Designing a minibinder against a bacterial DUF488 domain

A surface that mixes exposed hydrophobic groups with positive charge poses a double problem: a partner has to cover the nonpolar parts while leaving the charged ones paired or in water. The target here, a bacterial DUF488 domain-containing protein, has such a site, with tryptophans and a valine on loops, surrounded by arginines and lysines.

The target sequence: MPVAIKRVYEDARDKDGVRILVDRVWPRGMSKEKAKLDHWMKEVGPSNELRKWFGHDPDKYDDFKKKYKEELKSGTQHKELEKLKQITKEHDKNITLLFSAKDEKYNQAQVLKEILDQQQ

The starting minibinder, of 72 residues: QYYYYYSYGYARYFFYDYRYRGEDDSEYQKLSSEGLKRLIDQLKDLIEESDGEEQELLEQLADDVADYYFNQ

Modelled complex:
């Protein structure tokens, strides 16, 4: 069963399950009250350097995915990814990854969804 | 100090305060939740217009403010 994904600016719904923001920085204009997060896992997000290099450019997305997956193999990002995998298993994939990017296809949350959908 | 509400001076004031005092006892910790949210948004604007060491320091401040905001 695939994990869900949606923009943090969309209204929270009970069917979202566990709501997890995976942006490294807090979304512009968002309040805690509207976001209704269960977790803010900012340390799983891409490095500031990688995010700036990507610049939301769809032509760079394939390379972005490779670079981001490499970052996720070590350090704090790896530890946070393992926590995210555990949360996903504990809730039978009834989670929603939240992100702020306007591009719903070419973003970091889609990379995390791909990884989580492939685990056991 | 309320005069800084109406210009980029609001975020710049807290940035210079942060650099001068360091992370301990920074003035942003006295802001309301609404003030913190406004500060986060303005810091994003400053970060986009900055580079080099200044950008790194602005990013560090923005990260600290957001952590403080989320944990209130």
């Amino acid at each position: 069963m695939p994990v869900a994904i949606k923009r943090v600016y969309e209204d929270a719904r009970d069917k979202d399950g566990v709501r997890i923001l995976v942006d490294r920085v807090w979304p512009r204009g968002m309040s805690k009250e509207k976001a209704k997060l269960d977790h803010w896992m900012k340390e799983v997000g891409p490095s500031n350097e990688l995010r700036k290099w990507f610049g939301h450019d769809p032509d760079k997305y394939d390379d972005f995915k490779k670079k981001y997956k490499e970052e996720l193999k070590s350090g704090t990002q790896h530890k946070e990814l393992e926590k995210l995998k555990q949360i996903t298993k504990e809730h039978d994939k009834n989670i929603t990854l939240l992100f702020s990017a306007k591009d719903e296809k070419y973003n970091q949350a889609q990379v995390l969804k791909e990884i989580l959908d492939q685990q056991q | 100090q309320y005069y800084y509400y109406y210009s980029y001076g609001y975020a710049r004031y807290f940035f210079y305060d942060y650099r001068y005092r360091g992370e301990d006892d920074s003035e942003y910790q006295k802001l309301s939740s609404e003030g913190l949210k406004r500060l986060i948004d303005q810091l994003k604007d400053l970060i986009e217009e900055s580079d080099g060491e200044e950008q790194e320091l602005l990013e560090q401040l923005a990260d600290d403010v957001a952590d403080y905001y989320f944990n209130q």

All structures are computed rather than measured, as is every verdict on whether a replacement strengthens binding, weakens it or leaves it alone. A script chooses the replacements, and each trial is compared with the parent, the best design so far.

The binder begins with its third and fourth helices against the site. The third follows the target loop from W26 to S31. The fourth lays aromatic rings against target W26, K32 and W40, and pairs acidic side chains with target K42 and K52.

Trial 1, D41->F + K44->M + E59->K, is predicted to diminish binding sharply. In the parent, binder D41 and K44 hydrogen-bond to the target backbone at G29 and W26, and binder E59 forms a salt bridge with target K52. The variant has no reliable pose. Removing those polar groups and reversing a charge could both hurt, but their effects cannot be separated.

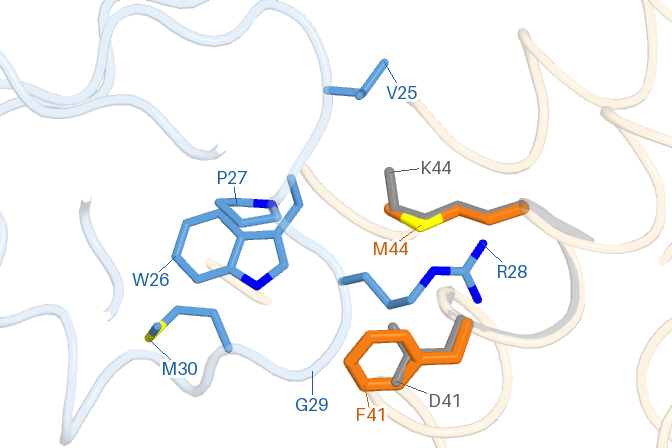
K44->M + D41->F overlaid on the parent's pose near target W26, R28 and G29, with old side chains gray, new ones orange and target residues blue. Dashes in these pictures mark polar contacts in a single prediction; the text goes by what most predictions agree on, which may be fewer bonds.

Trial 2, K37->L, is predicted to boost binding. On the third helix, leucine rests against target S31 just as lysine did, so the contacts do not explain the gain. The variant becomes the parent.

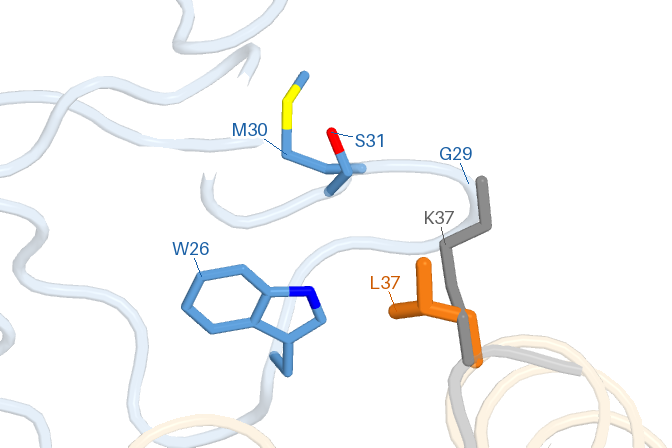
K37->L beside target G29, M30 and S31.

In trial 3, A62->Q + F70->L greatly diminishes predicted binding. Both positions lie on the fourth helix. Glutamine grazes target V25, where alanine had no lasting contact, and leucine keeps phenylalanine's target partners, W26, K32 and W40. Binder E59 gains a hydrogen bond to target N48, but binder K44 loses its bond to the target W26 backbone and binder Y69 slips off that tryptophan. A disturbed fit there may be the cause. Neither replacement is carried forward from this trial.

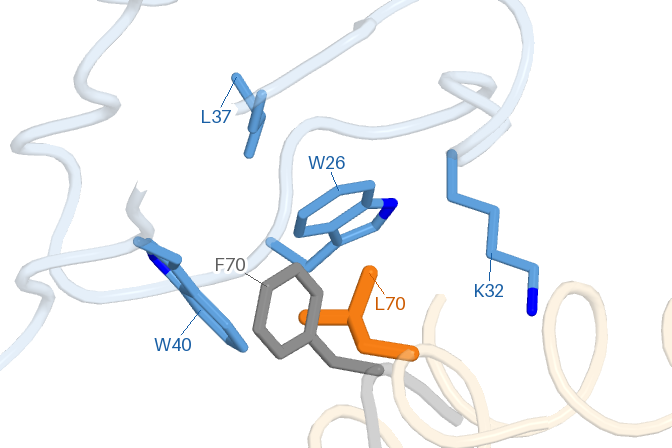
F70->L among target W26, K32, L37 and W40.

Trial 4, D63->S, leaves predicted binding essentially unchanged. On the fourth helix, a salt bridge to target K42 becomes a hydrogen bond to the same lysine, suggesting that a neutral hydroxyl serves here about as well as a charge. The parent stays.

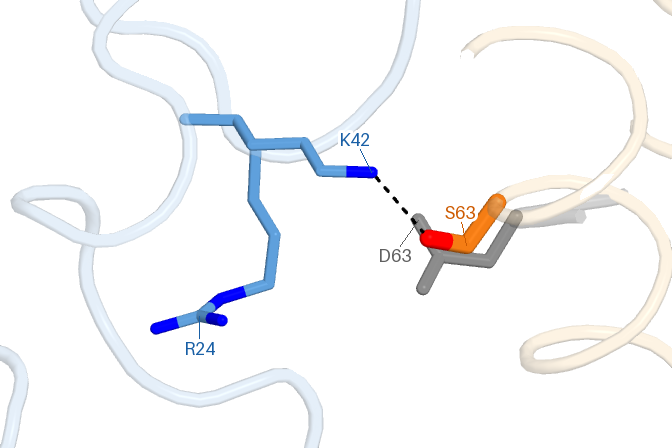
D63->S near target R24 and K42.

For trial 5, D45->H + D63->H + A66->L, the prediction is greatly diminished binding. The parent's aspartates pair with target R28 and K42, and its alanine sits against target W40. Histidine would weaken those pairings and leucine might crowd the tryptophan, though without a dependable pose these remain guesses.

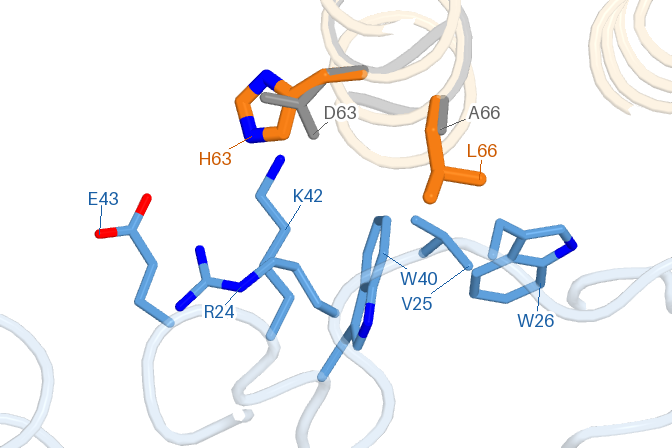
A66->L + D63->H placed on the parent's pose near target W26, W40 and K42.

Trial 6, Q55->S + D67->T, is predicted to boost binding. Both replacements give up polar contacts on the fourth helix. Serine loses glutamine's hydrogen bond to target K52, and threonine only brushes target W40 and K42, where aspartate formed a salt bridge with the lysine. The contacts leave the gain unexplained, although exposed polar pairs are often worth little because water competes for them. Both replacements pass into the parent.

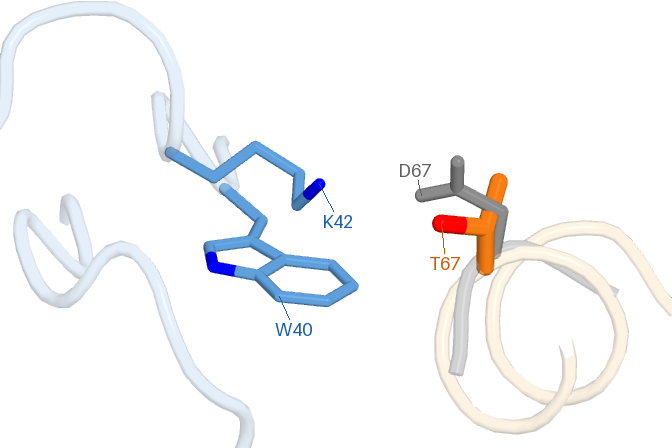
D67->T beside target W40 and K42.

With K44->D + E59->D + Y69->D, trial 7 is expected to diminish binding severely. In the parent, binder K44 reaches target W26 and R28, binder E59 pairs with target K52, and binder Y69 lies against target W26 and K32, hydrogen-bonding to the latter. The variant cannot be placed with confidence. Aspartate is shorter than all three residues and plausibly lacks their reach and packing surface.

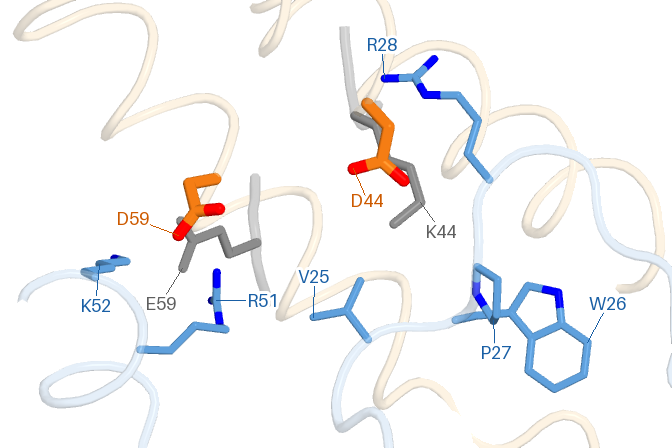
K44->D + E59->D overlaid on the parent's pose near target W26, R28, R51 and K52.

Trial 8, K44->Y + A62->Q + D63->S, boosts predicted binding. Tyrosine gives up lysine's hydrogen bond to the target W26 backbone and spreads across target V25 and R28. Glutamine, replacing an alanine with no lasting contact, now bonds to that backbone from the other helix and leans on W26. Serine touches target K42 in place of the salt bridge. The arrangement suggests a division of labour, with a ring covering nonpolar surface and an amide satisfying the backbone, but no single replacement can take the credit.

The interface also shifts. The backbones of binder I47 and S50 gain hydrogen bonds to target K52, and binder S55 bonds to target N48. Target R28 loses its bond to the binder D41 backbone and its salt bridge with binder E48, while target K52 parts from binder E59. This variant is the new parent.

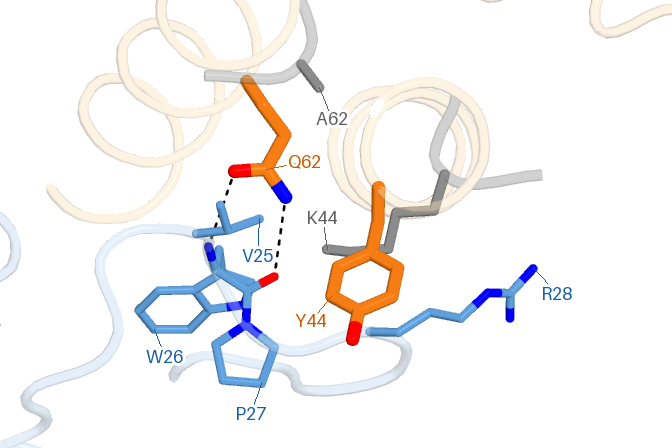
K44->Y + A62->Q around target V25, W26, P27 and R28.

Trial 9, Y44->A + E59->Y + T67->S, is predicted to diminish binding greatly. In this parent, binder E59 touches target V25, hydrogen-bonds to target N48 and pairs with target R51, while binder T67 bonds to target K42. No trustworthy pose emerges for the variant. Losing both that glutamate and the ring over target V25 and R28 is a plausible cause.

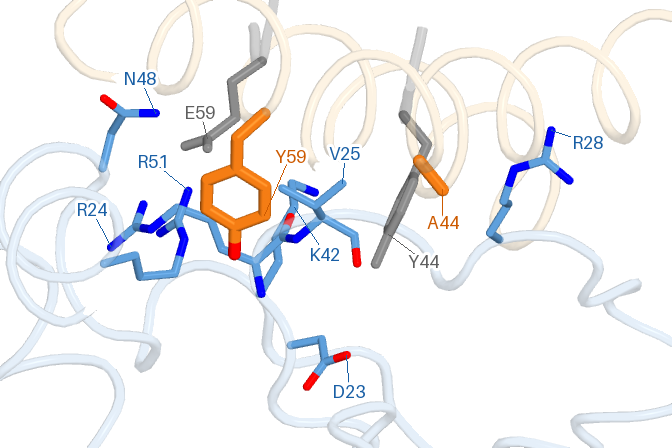
E59->Y + Y44->A placed on the parent's pose near target V25, R28, N48 and R51.

Y44->T, in trial 10, strongly diminishes computed binding. Threonine still touches target V25 but no longer lies against target R28. Gains elsewhere, including a restored salt bridge from binder E48 to that arginine, do not compensate. Because this replacement stands alone, it shows that binder position 44 matters, probably through a side chain broad enough to span both target residues.

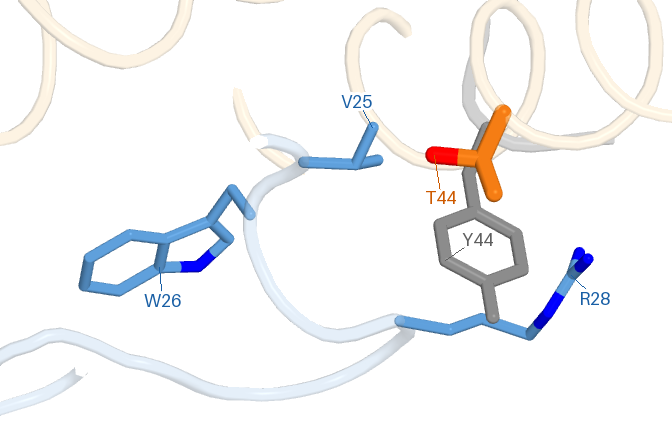
Y44->T beside target V25, W26 and R28.

Trial 11, L37->R, is predicted to preserve binding at about the same level. Arginine meets target S31 as the binder's leucine does, and the parent keeps leucine. Since a positive residue is tolerated here, removal of charge alone is an unconvincing explanation for trial 2.

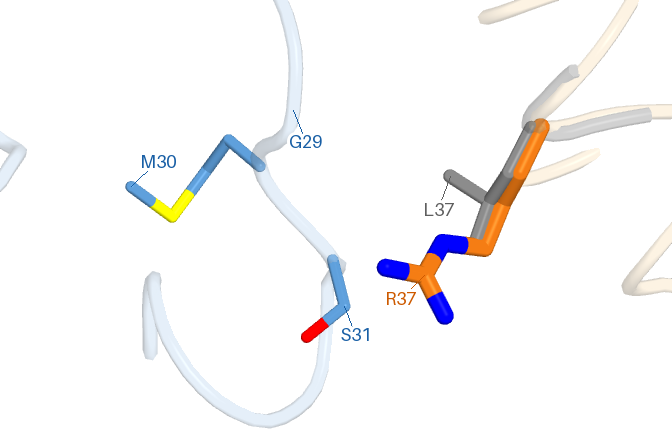
Binder L37->R next to target G29, M30 and S31.

In trial 12, Y5->I + G52->S + E56->R is predicted to diminish binding steeply. Binder Y5, on the first helix, has no regular contact with the target, while binder G52 in a loop grazes target N48 and binder E56 rests against it. The variant's pose is uncertain. Serine might restrict the loop, arginine might repel target R51 and K52, or isoleucine might disturb the binder's own fold.

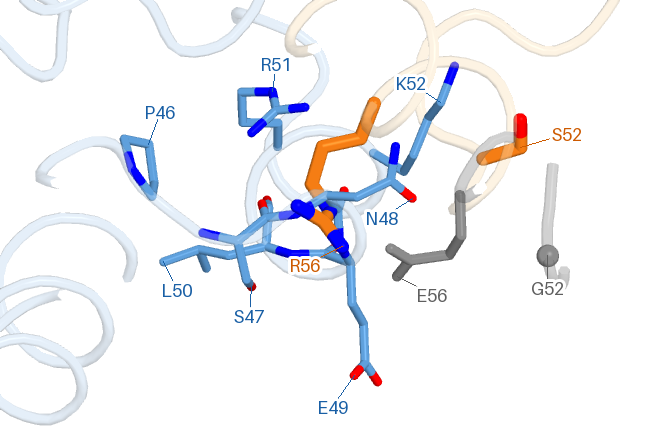
E56->R + G52->S overlaid on the parent's pose near target N48, R51 and K52.

Trial 13, D41->Y + Y44->H, diminishes modelled binding. The new tyrosine touches target G29 but lacks aspartate's hydrogen bond to its backbone and its contact with target R28. Histidine stays against that arginine and bonds to the target W26 backbone, yet leaves target V25. Salt bridges to target R28 and K52 return, while the hydrogen bonds from binder I47, S50 and S55 disappear. The recovered charge pairs apparently do not repay these losses.

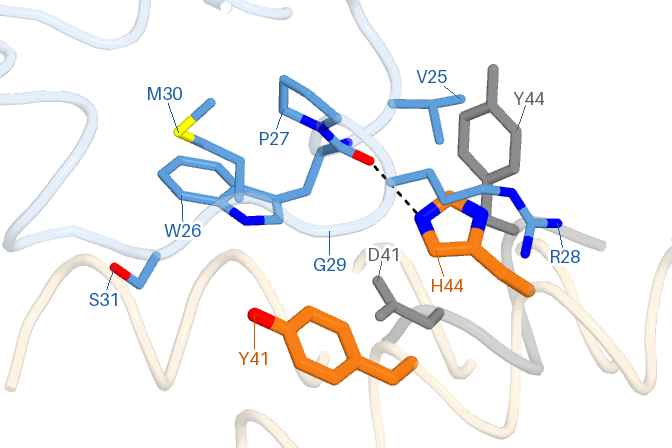
Y44->H + D41->Y along the target loop from V25 to S31.

Y44->F, in trial 14, makes little difference to predicted binding. Phenylalanine covers target V25 and R28 as tyrosine does, with some contacts exchanged elsewhere. The ring therefore seems to be the useful part and the hydroxyl dispensable. The parent retains tyrosine.

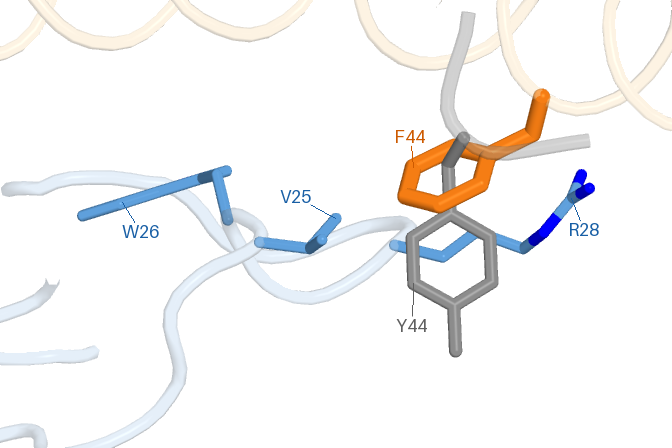
Y44->F beside target V25, W26 and R28.

Trial 15, Y44->H + I47->T, is expected to diminish binding. Histidine again touches target R28 without V25. Further along the third helix, threonine loses the hydrogen bond that isoleucine's backbone made to target K52, and binder S50 and S55 lose their bonds too. Reduced nonpolar cover and a shift at this end of the helix could both contribute.

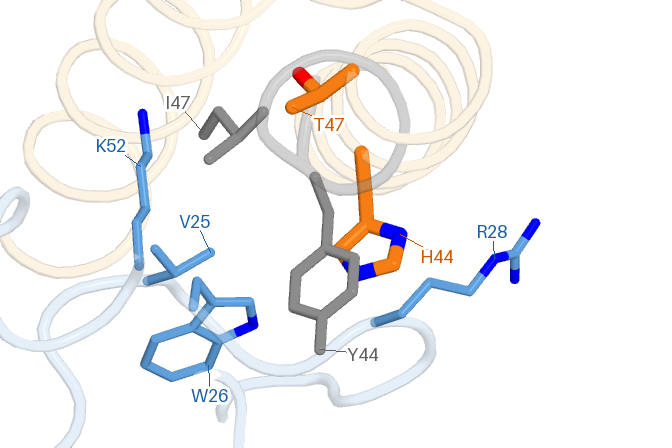
Y44->H + I47->T near target V25, R28 and K52.

For trial 16, Y44->M + Q62->Y + T67->D, computed binding is greatly diminished. Methionine touches target V25 but not R28. The new tyrosine bonds to the target backbone at R24 and W26 without glutamine's packing against the tryptophan, and aspartate turns a hydrogen bond with target K42 into a salt bridge. Binder I40 leaves target W26, and binder D41 loses its bond to target G29. The added polar contacts seem unable to offset a poorer fit around the loop.

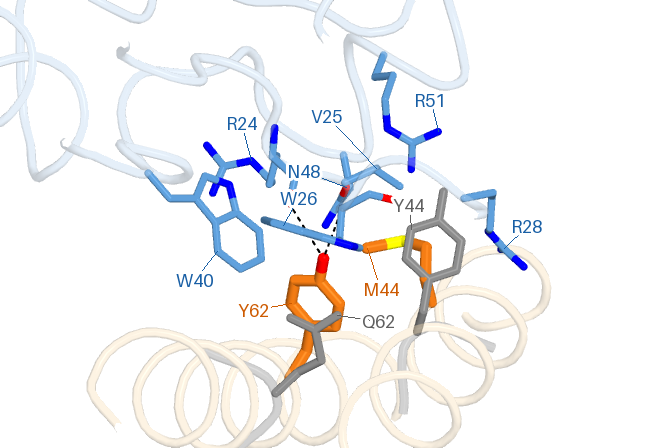
Y44->M + Q62->Y near target R24, V25, W26 and R28, with the parent laid onto the variant's pose.

Trial 17, F70->L, is predicted to boost binding. In this parent, phenylalanine lies against target W26 and the target's own L37. Leucine instead settles among target W26, K32 and W40, while binder T67 loses its hydrogen bond to target K42. The smaller, branched side chain may fit better between the tryptophans, and it joins the parent. The binder now carries both replacements that fared so poorly in trial 3, which suggests that their effect depends on the residues changed since then.

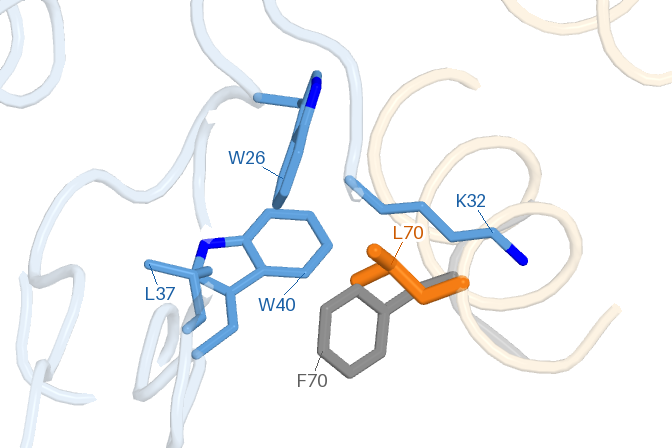
F70->L among target W26, K32, L37 and W40.

In trial 18, E56->P diminishes predicted binding. Proline keeps glutamate's contact with target N48, but the backbones of binder I47 and S50 lose their bonds to target K52. Its rigid ring, near the start of the fourth helix, may reshape the preceding loop, and losing a negative charge near basic target residues may also count. The parent stays.

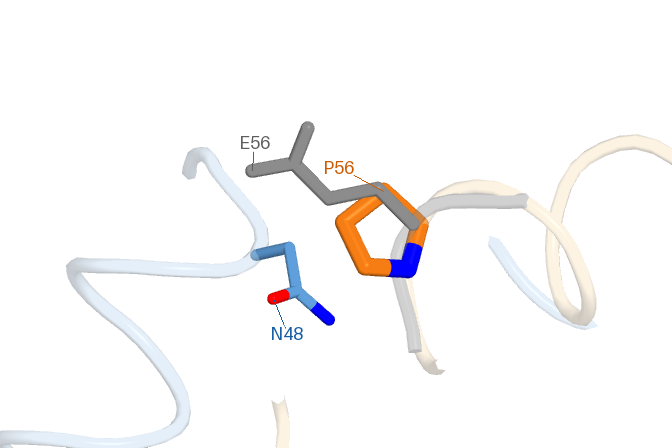
E56->P beside target N48.

The best design overall comes from trial 17 and carries K37->L + K44->Y + Q55->S + A62->Q + D63->S + D67->T + F70->L. It is predicted to bind far better than the starting design, and its interface is modelled with confidence.

Its sequence: QYYYYYSYGYARYFFYDYRYRGEDDSEYQKLSSEGLLRLIDQLYDLIEESDGEESELLEQLQSDVATYYLNQ

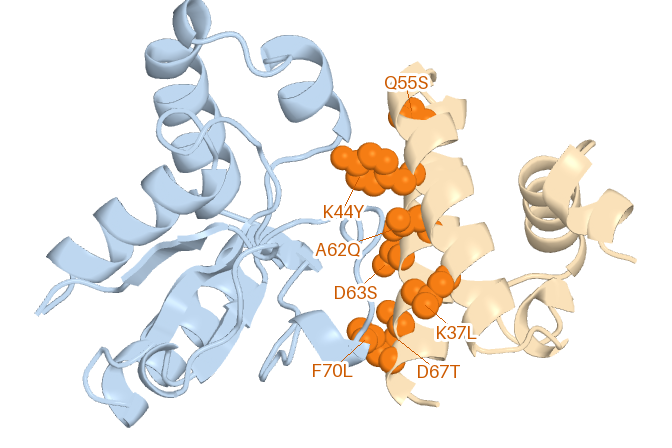
The final complex, with the target pale blue, the binder pale orange and side chains that differ from the start as orange spheres.

The predictions favor a binder that covers the nonpolar surface of the target's V25 to G29 loop while hydrogen-bonding to its backbone. The clearest preference is at binder position 44, for a tyrosine or phenylalanine ring spanning target V25 and R28. In that setting, leucine is favored at binder position 70, where it joins binder I40 and A66 around the target's tryptophans. Binder Q62 and D41 supply bonds to the loop backbone, and binder Y69 holds target K32, although none of these three is tested alone.

Around this core, the favored design keeps acids at binder positions 45 and 59, facing target R28 and R51, and uses small hydroxyl side chains at binder positions 55, 63 and 67. Leucine or arginine suits binder position 37. The predictions argue against a small side chain at binder position 44 and proline at 56 and, less certainly because the replacements come in groups, against histidine at 44, bulky rings at 41 and replacing the glutamate at 59. Despite the site's positive charge, they give no support to trading a close fit around the loop for extra salt bridges.